Student: A tryptophan sits in the site on our target, single-stranded DNA-binding protein from Bacteroidales, and the binder is a nanobody, numbered sequentially along its chain.

Target: MEQLNRIELRGNVGSVRLQAVGDKQVAKLTVATNYIYKGKDGEAVIETTWHNVTAWEGKNIANLSKVEKGDKVHILGRLRNQKFIGNDGVERTAYDVLASKLEILDEDEYLQYES

Starting nanobody: ELQLVESGGGLVQAGGSLTVSCAASGFSISGRIMGWSRQAPGKERELVAYINFADAPFLEDTVKGRFTISRDNAKNTLYLQMNSLKPEDTAMYYCARAGKGFISKLYWGQGTQVTVSG

Co-folded model of the target and the binder:
Amino acid sequence: MEQLNRIELRGNVGSVRLQAVGDKQVAKLTVATNYIYKGKDGEAVIETTWHNVTAWEGKNIANLSKVEKGDKVHILGRLRNQKFIGNDGVERTAYDVLASKLEILDEDEYLQYES
Amino acid sequence: ELQLVESGGGLVQAGGSLTVSCAASGFSISGRIMGWSRQAPGKERELVAYINFADAPFLEDTVKGRFTISRDNAKNTLYLQMNSLKPEDTAMYYCARAGKGFISKLYWGQGTQVTVSG
Repeated sequence: MEQLNRIELRGNVGSVRLQAVGDKQVAKLTVATNYIYKGKDGEAVIETTWHNVTAWEGKNIANLSKVEKGDKVHILGRLRNQKFIGNDGVERTAYDVLASKLEILDEDEYLQYES
Repeated sequence: ELQLVESGGGLVQAGGSLTVSCAASGFSISGRIMGWSRQAPGKERELVAYINFADAPFLEDTVKGRFTISRDNAKNTLYLQMNSLKPEDTAMYYCARAGKGFISKLYWGQGTQVTVSG
């Protein structure tokens, strides 16, 4: 109750990997978000952040088999560390979002959420 | 050589519509962040619309509902459809290309003039 770890994303799916684990499915996604700001020269700069998202099938999770590259998604979840071994054999730490809600948005819904 | 060539500007009456186009060469626009900036006399250039890798459009609040950004990857061409034009939309319109990477500056073409009278 006193602790808070809450991530909310609205962005576009870059990649999806679907796996079966026992009798449940889990998806590993990448999701891009864009942030625009004015750079030093007064011109727009676009910052793209790629988020790693893990989603288990569940109550507030859209049908994972229907999630595709390019989809607009709305995600609630929590941030966590994950360790992995790179192709060079070196252990690294990455961050991912463990989704508690994943919704596939219609194109028009994405624009409306910015107001 | 990388080039962005804007066209389709002109004089239009308030309330009218106009489509400006940007022909890109030397690179593919597919999957790249592309957009439109405009600069009115005496004002700073402002980004008014862009599309991301997935063709998701983003529009600045003052043009939402009136402008539409789109692209035709086969023709390597970006479009801005402008409806319900107002005199304050008068500006030089520049096709914008983002660089690759996590943080991207915008690169522009020569621009096409849009003038809205009435």

Tutor: Every structure and change in binding here is a computational prediction, not an observation.

Student: The binder's A54 touches target N12 and G70, while its F102 touches target W50 and hydrogen-bonds to T48, backbone to backbone. What is your verdict on A to Q at position 54 with F to K at position 102: help, hindrance or neither?

Tutor: A predicted hindrance, so the start remains the running best. No reliable pose emerges, and neither swap can be blamed alone.

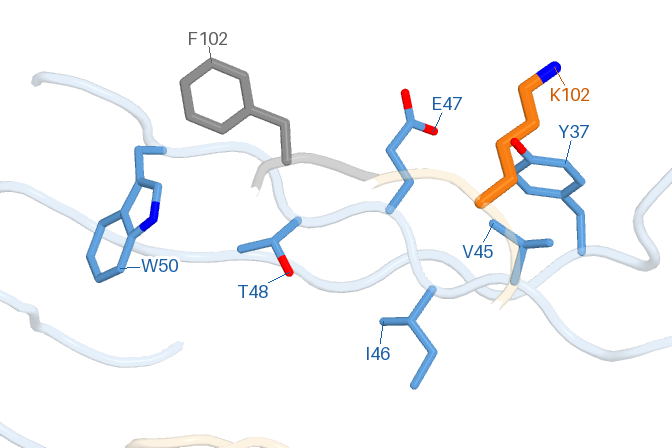
F to K at position 102, overlaid on the earlier pose, with the old side chain gray, the new orange, and target residues including T48 and W50 blue. Each close-up shows one of several predicted models, with close polar atoms joined by dashes; the discussion ignores those that don't recur across predictions.

Student: The binder's F53 lies against target N12, V13, G14, A32 and W50. True or false: F to L at position 53 with F to P at position 102 would outperform the running best.

Tutor: True, as modelled, and both carry forward. The pose shifts: L53 meets target T48, and P102 keeps the backbone bond. Binder L47 leaves target I36, but binder N52 gains a hydrogen bond to target N34, and binder D55 a salt bridge to target K69. Those polar links may explain the gain.

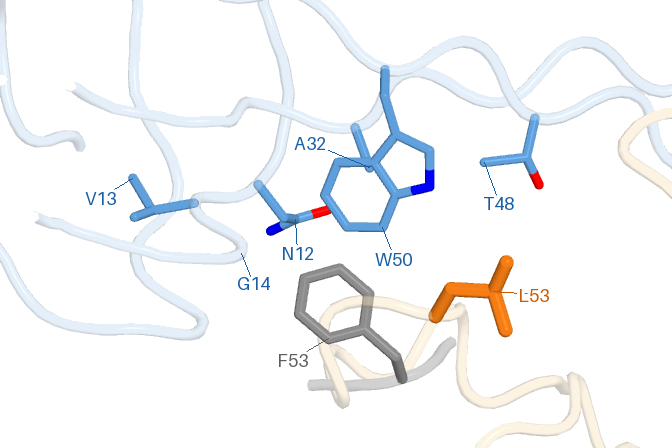
F to L at position 53, with target N12, T48 and W50.

Student: With L53 resting on target T48, does L to V at position 53 strengthen or weaken the complex?

Tutor: It strengthens the predicted complex and joins the running best. V53 touches both T48 and W50, although the binder loses contacts with target K38 and I36. A short, branched side chain probably fits more neatly here.

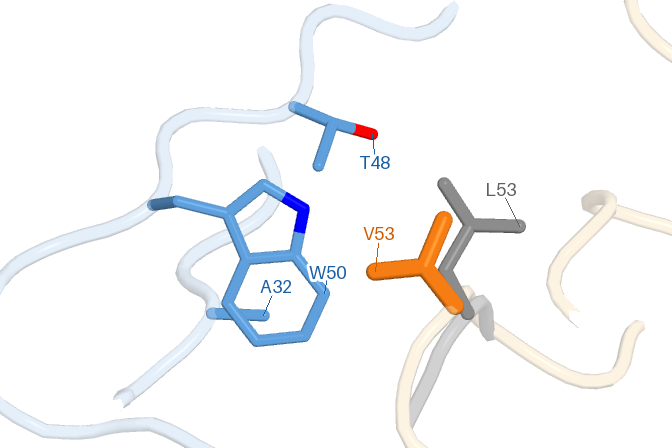
L to V at position 53, with target A32, T48 and W50.

Student: The binder's V53 touches that pair, and its L59 bonds to the backbone of target L111. Would V to W at position 53 with L to Y at position 59 make a stronger or weaker binder?

Tutor: Much weaker, by prediction, with no dependable pose. Tryptophan may be too bulky where valine fits, though both swaps could contribute.

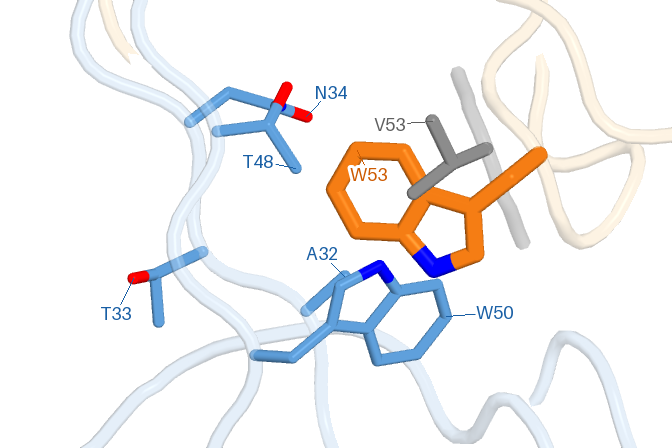
V to W at position 53, overlaid on the earlier pose, with target N34, T48 and W50.

Student: The binder's S104 bonds to the backbone of target I46, and its L106 grazes target A44 and I46. Suppose we have S to N at position 104 and L to F at position 106. What happens?

Tutor: Binding is expected to weaken. The backbone bond survives, F106 sits more fully against both partners, and binder K105 gains a salt bridge to target D41, so the contacts don't explain the loss.

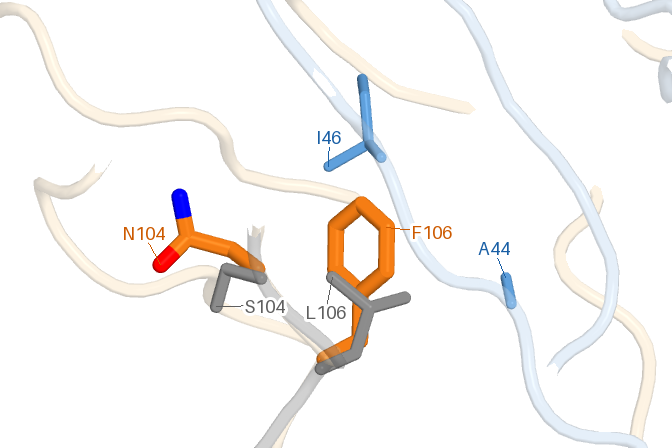
S to N at position 104 and L to F at position 106, with target A44 and I46.

Student: The binder's I33 touches target I46, and its F58 touches target E109, Y110 and L111. True or false: with I to M at position 33 and F to K at position 58, binding falls below the running best.

Tutor: True, far below in the prediction, with no settled pose. Charged lysine may replace the ring's packing poorly, but its effect isn't isolated.

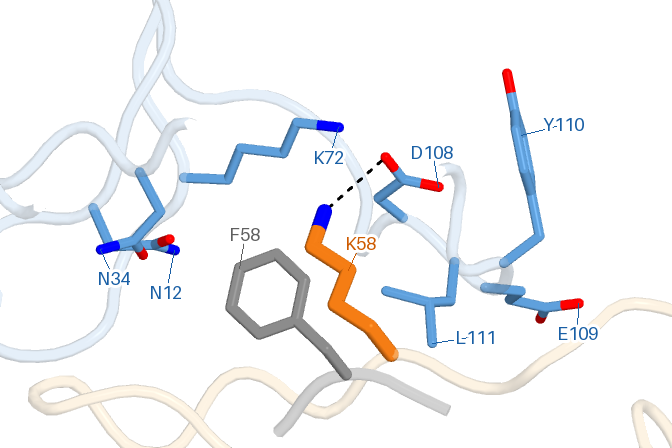
F to K at position 58, with target E109, Y110 and L111.

Student: The binder's A54 now touches only target N12, with F58 on that same loop. Is A to R at position 54 with F to Y at position 58 a help or a hindrance?

Tutor: A large predicted hindrance, leaving the pose uncertain. Arginine's length or tyrosine's hydroxyl might be hard to accommodate.

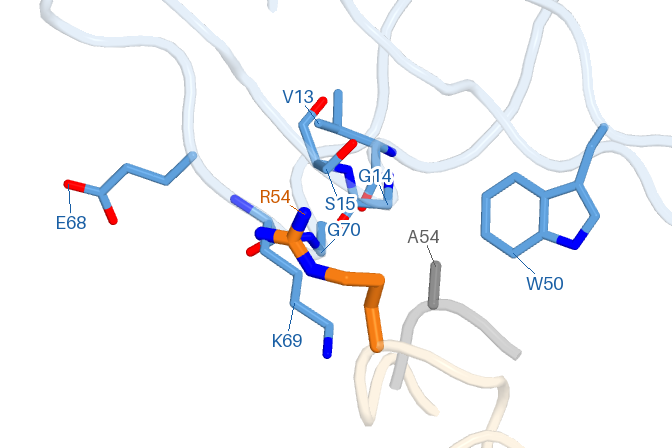
A to R at position 54, overlaid on the earlier pose, with target W50, K69 and G70.

Student: The binder's Y50 touches target L111, and its P57 brushes target E109. True or false: Y to F at position 50 with P to K at position 57 would beat the running best.

Tutor: True, by prediction, and both are kept. F50 reaches target I36, I46 and L111, K57 still only brushes E109, and binder V53 leaves target T48. Losing the hydroxyl plausibly suits that hydrophobic patch, though either swap could be responsible.

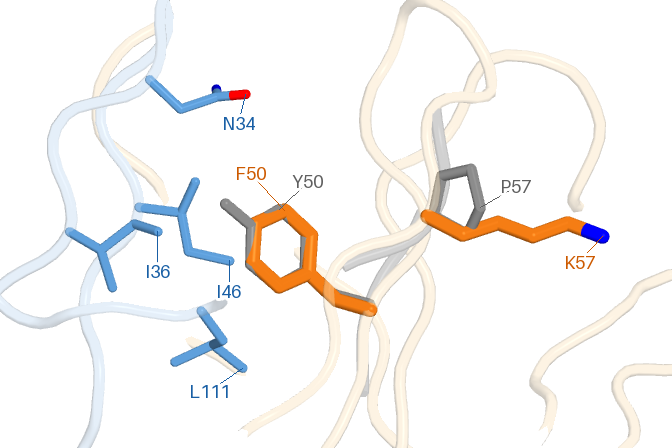
Y to F at position 50 and P to K at position 57, with target I36, I46 and L111.

Student: The binder's F58 now rests on target E109 and L111, and its I103 on target E47. Does F to D at position 58 with I to V at position 103 strengthen or weaken the complex?

Tutor: It greatly weakens the modelled complex, and no trustworthy pose remains. Aspartate would probably lose the ring's packing and repel E109, while valine's share is unknown.

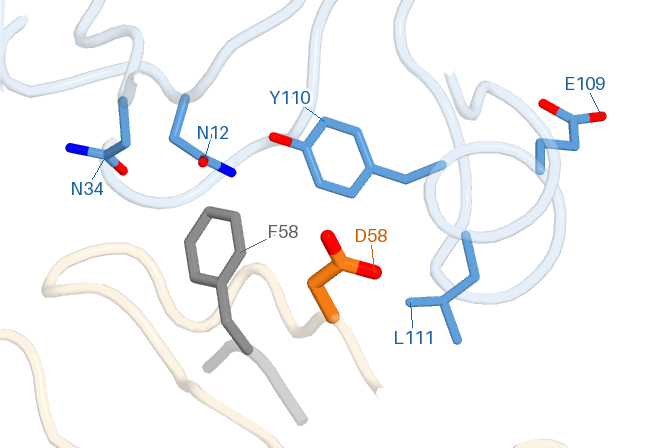
F to D at position 58, with target E109, Y110 and L111.

Student: The binder's A54 and I103 touch target N12 and E47, respectively. Would A to P at position 54 with I to W at position 103 give stronger or weaker binding?

Tutor: Far weaker, as computed, without a clear pose. Proline could strain the binder's loop, or tryptophan could crowd the target's strand.

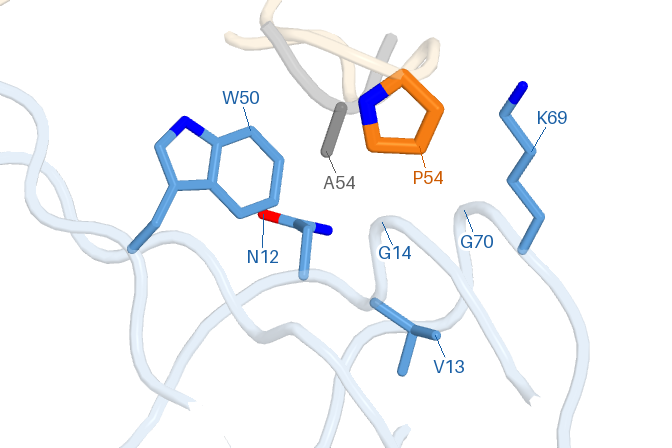
A to P at position 54, with target N12, W50 and G70.

Student: The binder's A56 also touches target N12. Suppose A to R at position 56 is introduced. What happens?

Tutor: Predicted binding weakens. R56 keeps that contact, forms a salt bridge with target E109, and hydrogen-bonds to the backbones of target G70 and E107. These gains don't explain the result; perhaps immobilizing arginine and stripping its water costs more than they return.

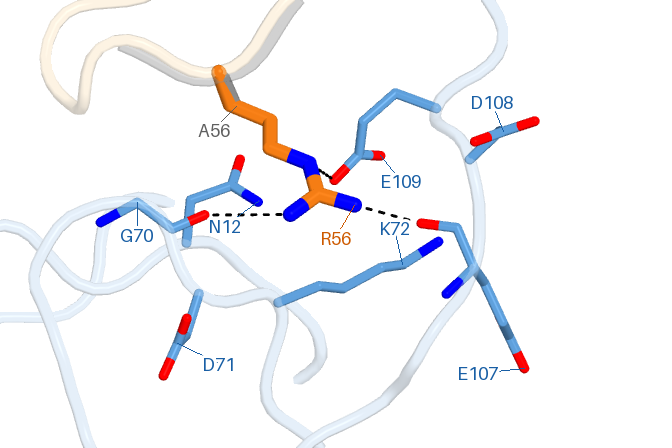
A to R at position 56, with target N12, G70, E107 and E109.

Student: The binder's F58 and L59 both hold target L111, by packing and by backbone bond. True or false: with F to D at position 58 and L to Y at position 59, it binds less well than the running best.

Tutor: True, far less well by prediction, with the pose unresolved. Aspartate beside the target's acidic E109 is again a suspect.

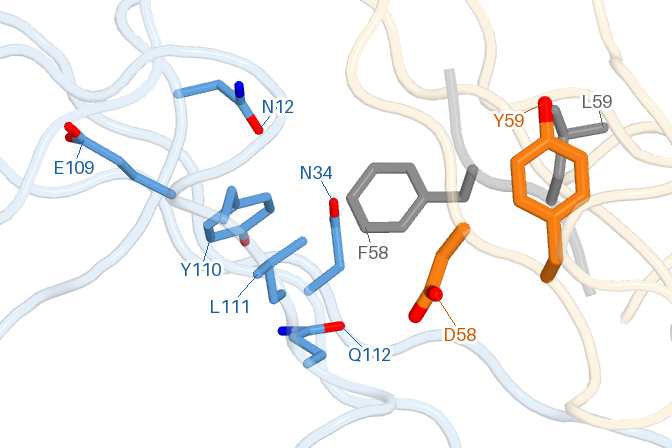
F to D at position 58 and L to Y at position 59, with target E109 and L111.

Student: What is your verdict on F to N at position 58 alone, replacing the ring against target E109 and L111?

Tutor: A large predicted hindrance. N58 only skims target N34 and E109, and binder K64 loses its salt bridge to target D108, though contacts appear elsewhere. Asparagine is neutral, so losing the ring seems costly even without charge repulsion.

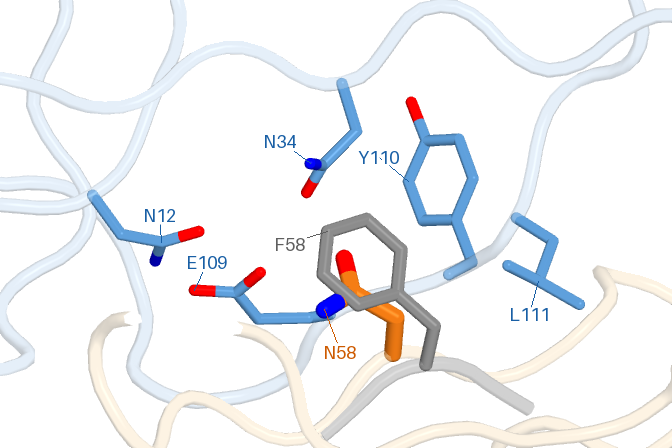
F to N at position 58, with target N34, E109 and L111.

Student: The binder's N52 hydrogen-bonds to target N12 and N34, and its L106 grazes target A44 and I46. True or false: N to Y at position 52 with L to I at position 106 would outperform the running best.

Tutor: False, it is predicted to underperform badly, with no reliable pose. Tyrosine probably cannot reproduce the small amide's two bonds, although isoleucine may also matter.

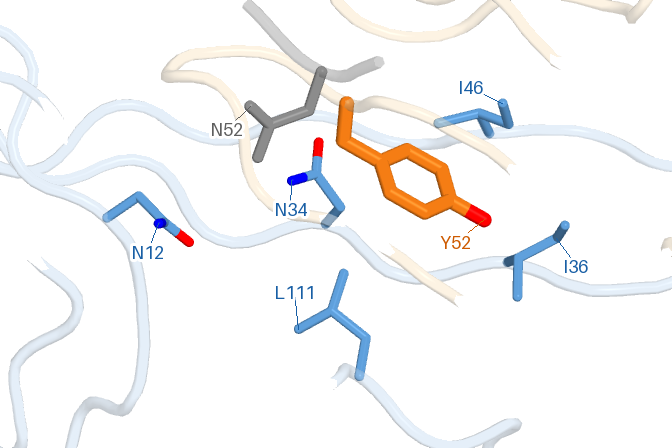
N to Y at position 52, with target N12 and N34.

Student: Back where the binder holds target E109 and L111, does F to N at position 58 with L to Y at position 59 strengthen or weaken the complex?

Tutor: It sharply weakens predicted binding. Y59 keeps the backbone bond to L111, but N58 touches only E109. The missing ring is probably explanation enough.

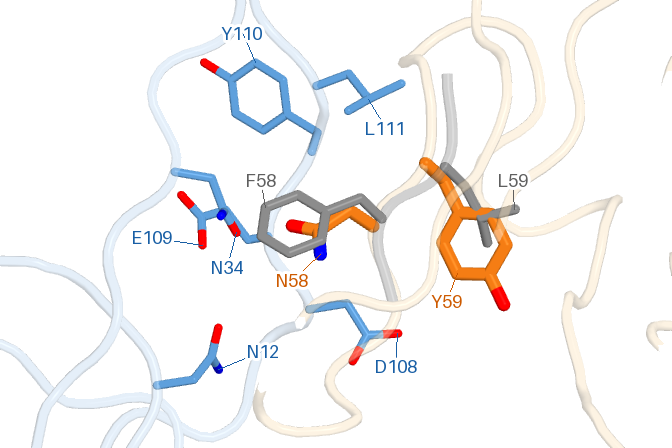
F to N at position 58 and L to Y at position 59, with target E109 and L111.

Student: And L to F at position 59 alone, at the backbone bond to target L111: stronger or weaker?

Tutor: Neither; the prediction is comparable, so the running best stands. The bond persists, though binder K64 loses its salt bridge to target D108. A contact made through the backbone likely depends little on the side chain.

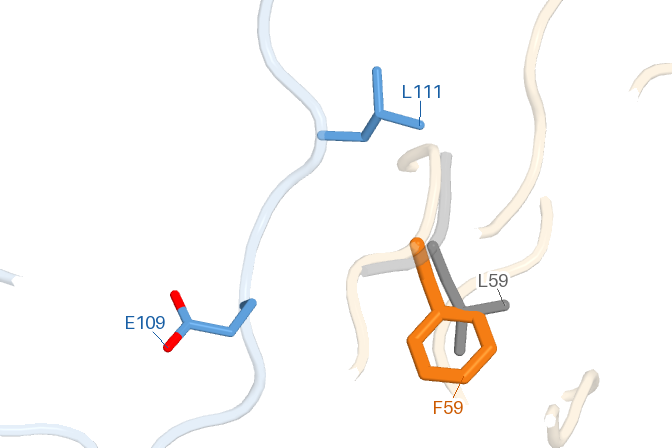
L to F at position 59, with target E109 and L111.

Student: The binder's I33 leans on target I46, and its S104 bonds to that residue's backbone. Suppose we have I to R at position 33 and S to M at position 104. What happens?

Tutor: Binding is expected to drop steeply, and the pose is uncertain. A charge against hydrophobic I46 is a plausible cause, but methionine isn't cleared.

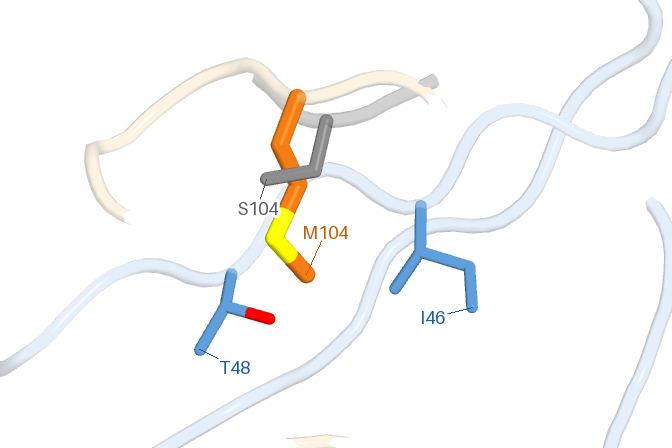
S to M at position 104, with target I46 and T48.

Student: True or false: with only A to Q at position 54, where alanine touches target N12, binding falls short of the running best.

Tutor: True, far short as modelled. Q54 reaches target N12 and W50, and other contacts form, but binder V53 loses W50 and binder D55 loses its salt bridge to target K69. The longer side chain seems to displace its neighbours.

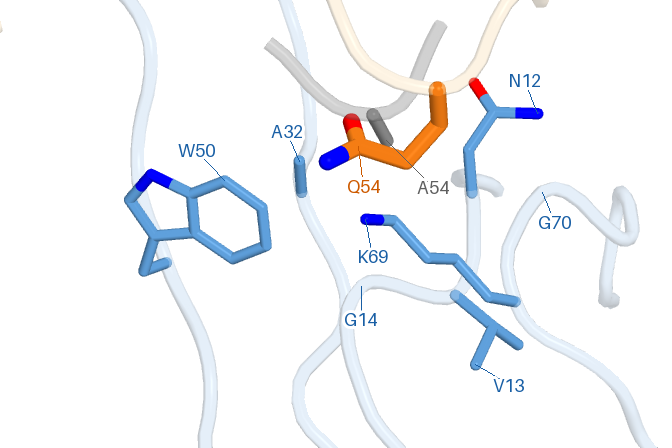
A to Q at position 54, with target N12, W50 and K69.

Student: The binder's F50 touches target I36, I46 and L111, and its F58 touches target E109 and L111. Is F to Y at position 50 with F to D at position 58 a help, a hindrance or neither?

Tutor: A large predicted hindrance, with no dependable pose. The hydroxyl may contribute, but every variant with aspartate at 58 fares badly.

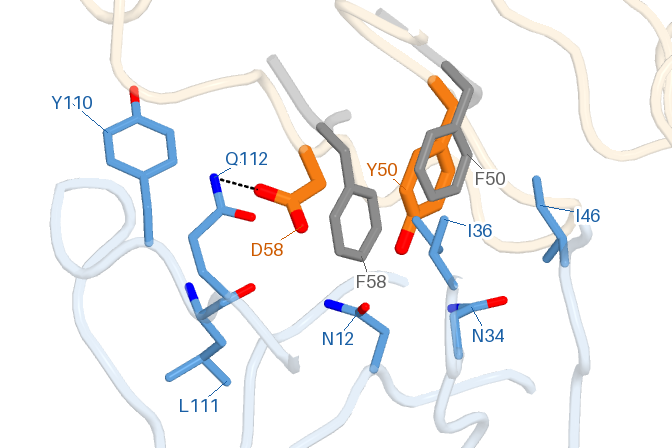
F to Y at position 50 and F to D at position 58, with target I36, I46 and L111.

Student: Which design ranks best overall?

Tutor: The one from round eight, carrying F50, V53, K57 and P102. It is predicted to bind far better than the start, with a confidently modelled interface.

Its sequence: ELQLVESGGGLVQAGGSLTVSCAASGFSISGRIMGWSRQAPGKERELVAFINVADAKFLEDTVKGRFTISRDNAKNTLYLQMNSLKPEDTAMYYCARAGKGPISKLYWGQGTQVTVSG

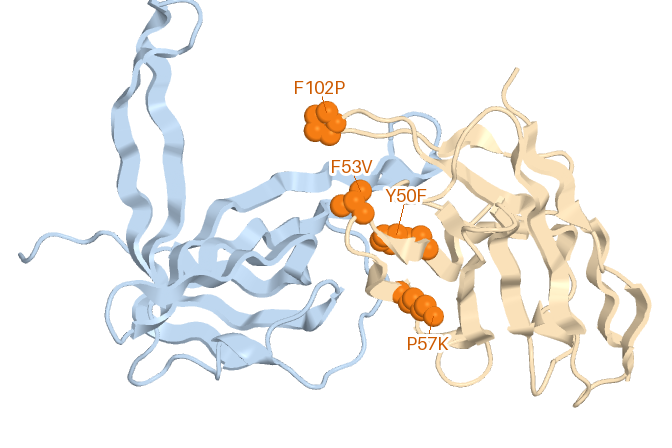
The whole final complex, with the target pale blue, the binder pale orange, and side chains differing from the start as orange spheres.

Student: So what does this target want from a binder?

Tutor: The predictions favor phenylalanine at 58 against target E109 and L111, compact valine at 53 against target W50, and alanines at 54 and 56 beside target N12. F50 appears to suit the patch of target I36, I46 and L111, though its benefit, like that of binder K57 and P102, is never isolated.

The favored design also keeps N52 bonded to target N12 and N34, D55 paired with target K69, and backbone bonds from positions 59, 102 and 104 to target L111, T48 and I46. The predictions argue against long side chains at 54 and 56, large rings at 53, polar or charged replacements at 58, and assuming that extra contacts mean better binding.